The target is a NIPSNAP domain-containing protein from Vibrio: MIELREYKLFEGEKENWLKFMEEVVLPHQIKCGMKILFQSIYEDESKNVWFVWARQYDSEEHKIKANEATYNEWWISEVRPKVFTMIDKDAVRVRWLEELG

The starting design is a 93-residue minibinder: GKIKLPDDSDSKESRYYEVEYAGVTIIRDGKKITIIEGDKVLFFFDVKDLREVLKDVWRAKAKRIDEDGKEVDVILYIAFNEEEGPVYINYMN

Predicted structure:
């Protein structure tokens, strides 16, 4: 089960966001048991920069446990506000994909 | 068995250790770290390319051996819980 996530980055925030992913988001989520498949960038026809990444879950139990560990008090109070200074909260897209092997 | 990865890339002394967790073995031989599953080398990197990015989480610029036996550059994250949690290993191209 693959969770595809797409974030529209605010103008000028690409480098800040990529550093924040490297030093905060990925280390925390991986320590919480998330499996990260990839991360990537693309630019749309309006020159907006989008960050696209995917998380993989082996089971419903894995998904529940990894999400509960990831979205703790520190994340909600300290990390999430910073995320929304770099990405547009209202443009977040999440899609669930079936893995074909 | 708790695992502590080296964080001092300036050490001139050879330090050898071998630890097993999450179905893999982590071996340090001098400045080289190798991650093995059974007899298969999964990843290897130099300690100078390794840094702790969060408590108990390490990031390395590493090489992966692919299914054709070729070296591929990857970003490797290694996380462990000193309080007895399982270790997580994640790589991306």
């Amino acid at each position: 089960m693959i969770e595809l996530r797409e974030y529209k980055l605010f103008e000028g925030e690409k480098e800040n966001w990529l550093k924040f992913m490297e030093e905060v988001v990925l280390p925390h989520q991986i320590k919480c048991g998330m499996k990260i498949l990839f991360q990537s960038i693309y630019e749309d026809e309006s020159k907006n920069v989008w960050f696209v990444w995917a998380r993989q879950y082996d089971s419903e139990e894995h998904k529940i446990k990894a999400n509960e560990a990831t979205y703790n008090e520190w994340w909600i109070s300290e990390v999430r506000p910073k995320v929304f200074t770099m990405i547009d909260k209202d443009a977040v897209r999440v899609r669930w994909l079936e893995e074909l092997g | 068995g708790k695992i502590k990865l080296p964080d001092d890339s300036d050490s001139k002394e050879s330090r050898y250790y071998e630890v097993e967790y999450a179905g893999v073995t982590i071996i340090r031989d001098g400045k080289k770290i190798t991650i093995i599953e059974g007899d298969k080398v999964l990843f290897f990197f130099d300690v100078k390319d390794l840094r702790e990015v969060l408590k108990d989480v390490w990031r390395a610029k590493a090489k992966r051996i692919d299914e054709d036996g070729k070296e591929v550059d990857v970003i490797l994250y290694i996380a462990f819980n000193e309080e007895e949690g399982p270790v997580y290993i994640n790589y991306m191209n």

The site centres on a helical stretch of the target, with acidic E22 and E23, nonpolar L26, P27 and I30, and basic K31. It continues through a loop containing G33 and I36 to F38 and Q39 on a strand. The binder meets it mainly with strands 5 to 8. All structures and binding changes here are computed, not measured.

## Mutant 1: E20D+D56G

Binder E20, on strand 1, has no stable target contact, while loop residue D56 forms a salt bridge with target K31. Is E20D+D56G an upgrade or a downgrade for binding?

A predicted upgrade, and both mutations are carried forward. Neither new residue holds the target, but binder R51 gains a salt bridge to target E23, and binder N81 settles against target K31. Glycine may let the loop adjust, though its effect cannot be separated from that of E20D.

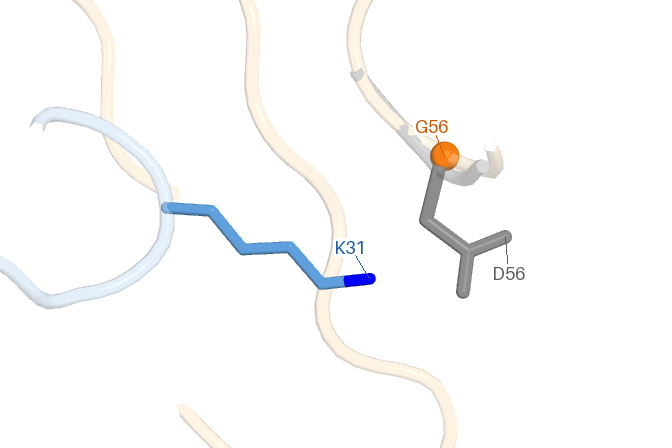
D56G near target K31, with the old side chain in gray, the new residue in orange and the target's residues in blue. Each close-up shows one of several predicted models, with close polar atoms joined by dashes; only those that persist from model to model count as bonds in the text.

## Mutant 2: V53S+F80Y

Binder V53, on strand 5, rests against target P27, and F80, on strand 7, only grazes target K31. Does V53S+F80Y enhance binding?

No, predicted binding falls sharply, and the binder can no longer be placed reliably. Polar serine is probably a poor partner for the proline ring, but F80Y may share the blame.

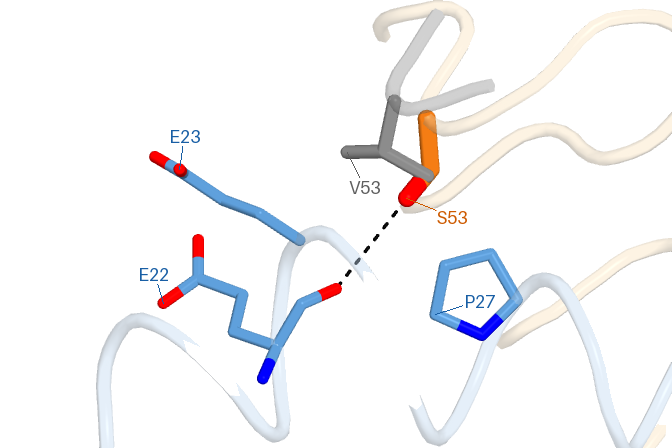
V53S with target E22, E23 and P27.

## Mutant 3: Y88W+N90W

On binder strand 8, Y88 lies against target I30, K31 and G33, while N90 touches target I30 and I36 and hydrogen-bonds to the I36 backbone. If Y88W+N90W were the only difference from the best design so far, would binding remain the same?

No, it would be expected to drop steeply. No dependable bound arrangement emerges. The bulky tryptophans may crowd the target loop and sacrifice asparagine's hydrogen bond.

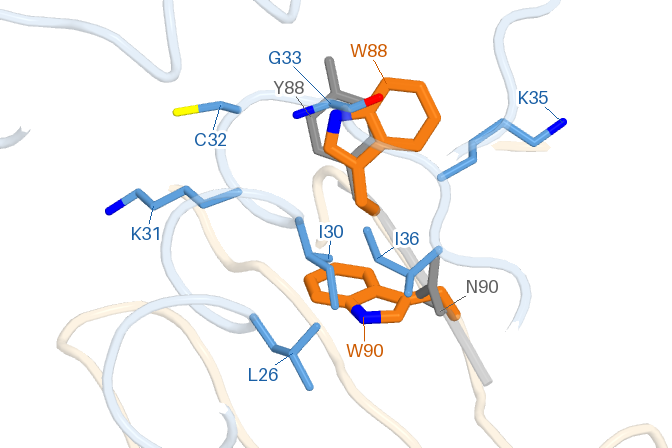
Y88W+N90W laid onto the earlier design's pose, with target residues including I30, K31, G33 and I36.

## Mutant 4: V53A+R59M

Binder V53 touches target P27, and R59, on strand 6, lies along target E22 and forms a salt bridge with it. True or false: V53A+R59M would outperform the best design so far.

False, it is predicted to underperform badly, and its placement is uncertain. Alanine offers less nonpolar surface and methionine cannot pair with a charge, so either loss could be responsible.

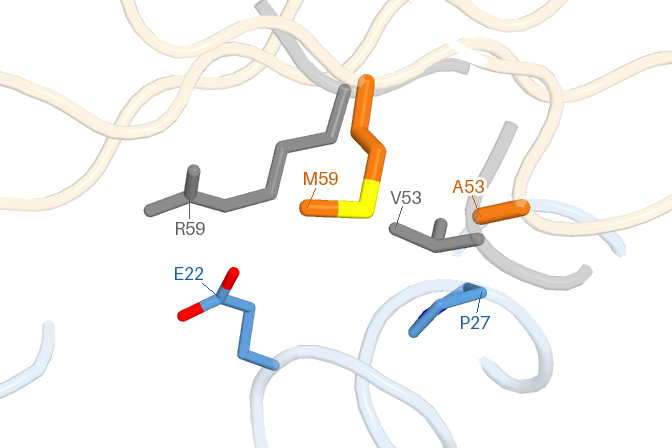
V53A+R59M with target E22 and P27.

## Mutant 5: F43Y

Binder F43, on strand 4, makes no lasting contact with the target. Is F43Y an upgrade or a downgrade?

A large predicted downgrade, with no trustworthy picture of the complex. The contacts do not explain why an added hydroxyl would matter here.

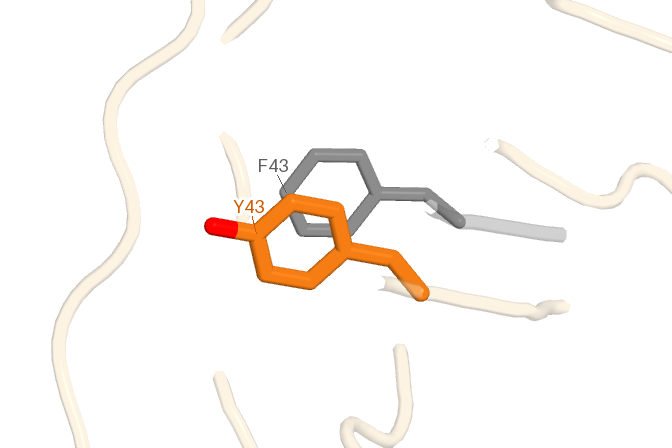
F43Y, with no target residue close enough to draw.

## Mutant 6: F80W+N90Y

Binder F80 brushes target K31, while N90 fits against target I30 and I36 and hydrogen-bonds to the latter's backbone. Does F80W+N90Y enhance binding?

No, it greatly reduces modelled binding and leaves the binder's position unresolved. As in mutant 3, a large aromatic replaces N90, which suggests limited room there, though neither mutant changes N90 alone.

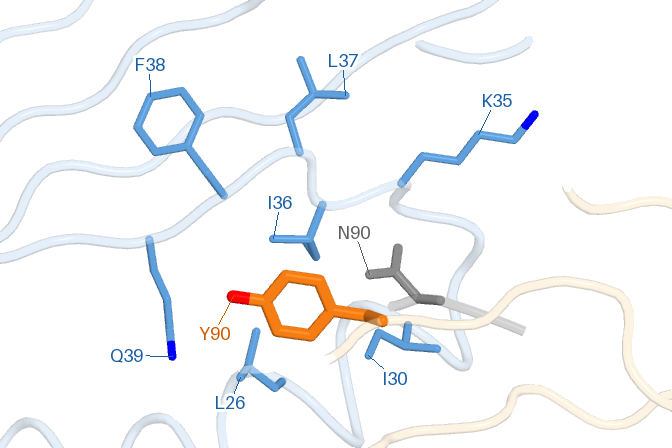
N90Y among target residues including I30, I36 and F38.

## Mutant 7: Y77M

Binder Y77, on strand 7, covers target L26, P27 and I30 and hydrogen-bonds to the backbone of target E22. With Y77M as the only difference, would binding remain the same?

No, computed binding would decrease greatly, and no convincing complex forms. Methionine is nonpolar but lacks both the broad ring and the hydroxyl, a combination that probably suits this face of the helix.

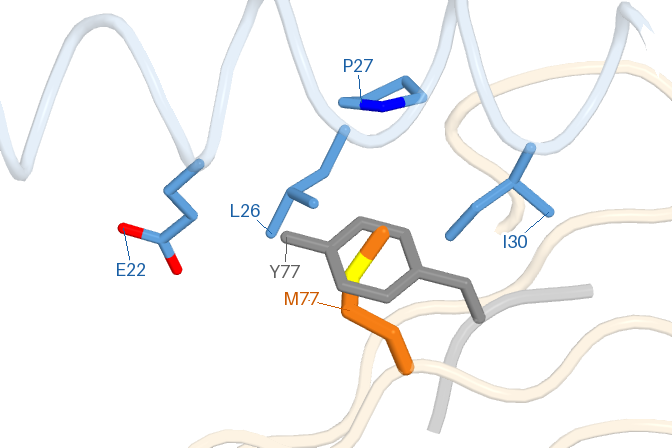
Y77M with target E22, L26, P27 and I30.

## Mutant 8: P86K

Binder P86, on strand 8, has no regular partner on the target. True or false: P86K would outperform the best design so far.

True, it is predicted to bind better, and P86K is carried forward. The lysine has no regular partner either, but farther along the strand binder M92 trades contact with target F38 for target L26. Removing proline's backbone constraint may let the strand sit more comfortably.

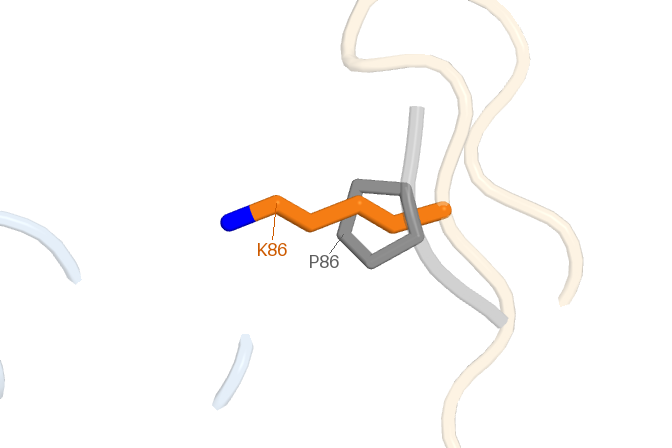
P86K, with no target residue within drawing range.

## Mutant 9: R15K

Binder R15 sits in a loop without a steady hold on the target. Is R15K an upgrade or a downgrade?

Neither; the prediction is a sideways move, and R15 stays. Lysine keeps the charge and likewise does not engage the target, which probably explains the tie.

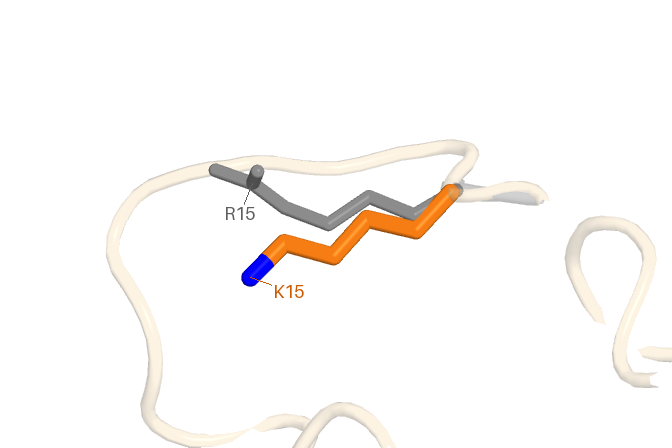
R15K, with no target residue near enough to show.

## Mutant 10: K31D+D73S

The binder's own K31, in a loop, and its D73, on strand 7, both lack stable target contacts. Does K31D+D73S enhance binding?

No, predicted binding is essentially unaltered, and neither mutation is kept. The new residues find no target partners, so charge at these positions seems to matter little.

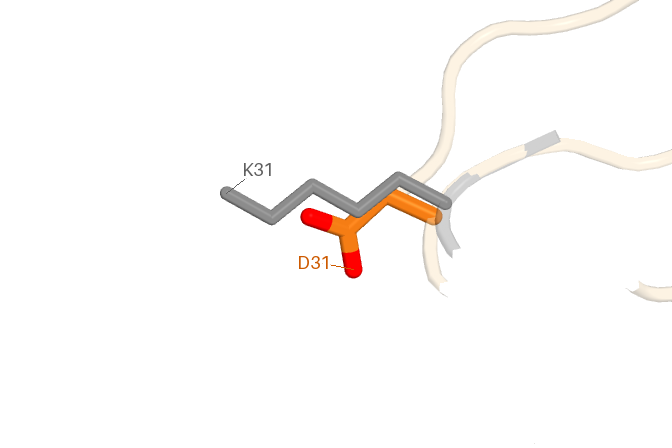
Binder K31D, with no target residue close enough to appear.

## Mutant 11: F43Y

Binder F43 still has no lasting target contact in the best design so far, which now includes P86K. If F43Y were the only difference, would binding remain the same?

Yes, it is expected to stay about the same, and F43 is retained. Y43 does not engage the target either. The contrast with mutant 5 could reflect a more tolerant binder after P86K, or variability in the predictions; the contacts do not settle it.

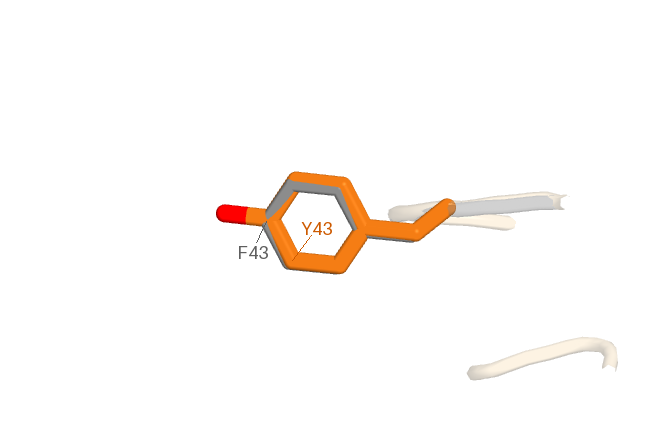
F43Y, again with no target residue within drawing range.

## Mutant 12: R51K+Y88N

Binder R51, on strand 5, forms salt bridges with target E22 and E23, and Y88 lies over target I30, K31 and G33. True or false: R51K+Y88N would outperform the best design so far.

False, it is predicted to underperform. K51 pairs only with E23, and N88 replaces the ring's packing with hydrogen bonds to the I30 and K31 backbone. Binder N81 lets go of target K31, and binder M92 shifts from target L26 back to F38. The new hydrogen bonds apparently do not repay these losses, though neither mutation is tested alone.

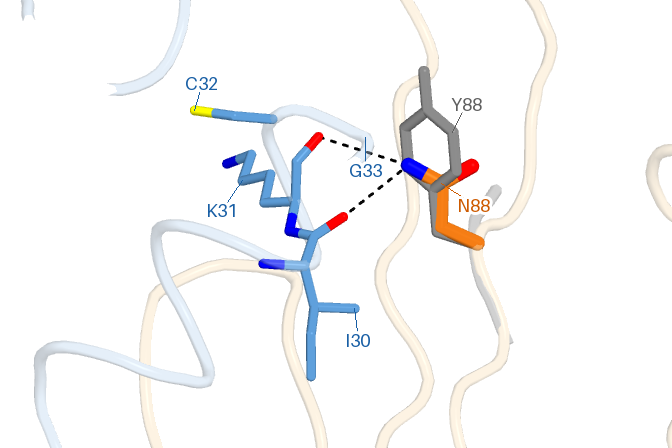
Y88N with target I30, K31, C32 and G33.

## Mutant 13: V53Y+Y77R

Binder V53 and Y77 both touch target P27, and Y77 also reaches target L26, I30 and the E22 backbone. Is V53Y+Y77R an upgrade or a downgrade?

A severe downgrade in predicted binding, with no reliable fit. Arginine brings charge to a nonpolar patch, and tyrosine may be too large at 53. Mutant 7 suggests that losing Y77 could be enough.

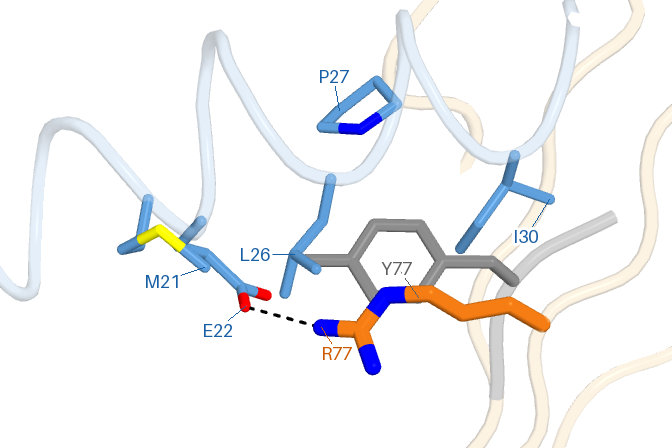
Y77R with target M21, E22, L26, P27 and I30.

## Mutant 14: D73S

Binder D73, on strand 7, has no persistent target contact. Does D73S alone enhance binding?

No, modelled binding is about the same, and D73 stays. Serine also makes no steady contact, and the tie agrees with mutant 10.

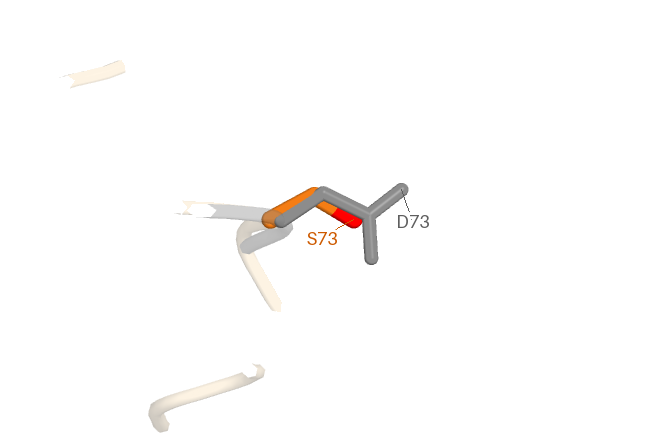
D73S, with no target residue near enough to draw.

## Mutant 15: L54Y

Binder L54, on strand 5, leans on target P27 and H28. If L54Y were the only difference, would binding remain the same?

Yes, predicted binding would hardly move, so L54 is kept. Tyrosine preserves those contacts, reaches target W74 and hydrogen-bonds to H28. The cost of taking its hydroxyl out of water may offset the gains.

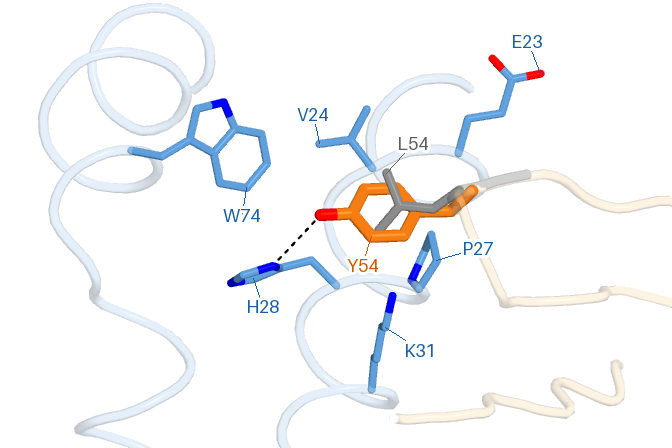
L54Y with target residues including P27, H28 and W74.

## Mutant 16: V57W

Binder V57, on strand 6, nestles against target P27 and K31. True or false: V57W would outperform the best design so far.

False, it is predicted to bind far worse. Tryptophan touches target L26, P27 and I30, and binder Y77 gains contact with target E22. However, binder R51 loses its salt bridges to target E22 and E23, and binder V53 leaves P27. The large ring probably wedges strand 5 away from the helix.

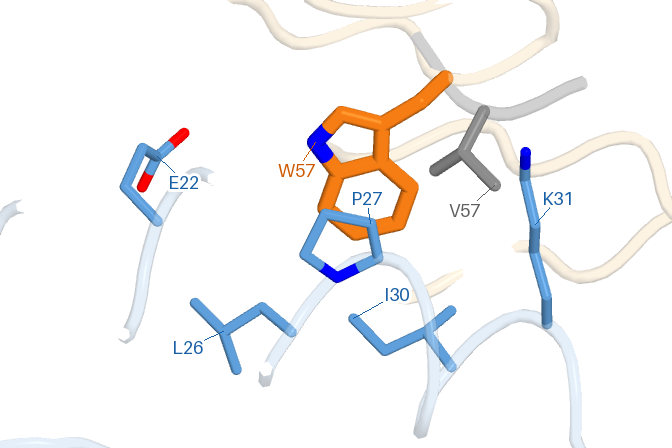
V57W with target E22, L26, P27, I30 and K31.

## What the target wants

The best design overall is mutant 8, carrying E20D+D56G+P86K. Its interface is modelled with confidence, and it is predicted to bind far better than the starting design.

Its sequence is: GKIKLPDDSDSKESRYYEVDYAGVTIIRDGKKITIIEGDKVLFFFDVKDLREVLKGVWRAKAKRIDEDGKEVDVILYIAFNEEEGKVYINYMN

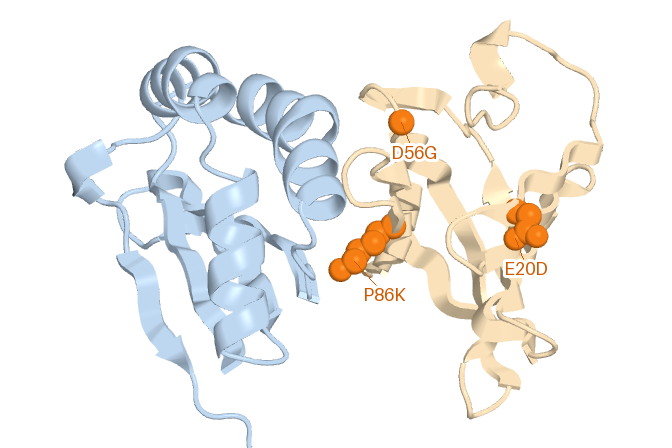
The final complex, with the target in pale blue, the binder in pale orange and the side chains changed by E20D+D56G+P86K as orange spheres.

The predictions favor a close nonpolar fit over target L26, P27 and I30. The clearest evidence is for tyrosine at binder position 77 and compact valine at 57, while 54 accepts leucine or tyrosine. Paired mutations give less direct support for valine at 53, arginines at 51 and 59 facing the target's acidic E22 and E23 patch, tyrosine at 88, and a small hydrogen-bonding asparagine at 90 beside target I36. Binder K55, A79, N81 and M92 also contact the target but are untested.

The predictions disfavor a bulky ring at 57, probably also at 90, and replacing Y77. Extra contacts alone do not ensure better computed binding. The gains here come from keeping the core interface side chains and changing residues that end up without steady target contacts, possibly by letting the binder's backbone settle into a better fit.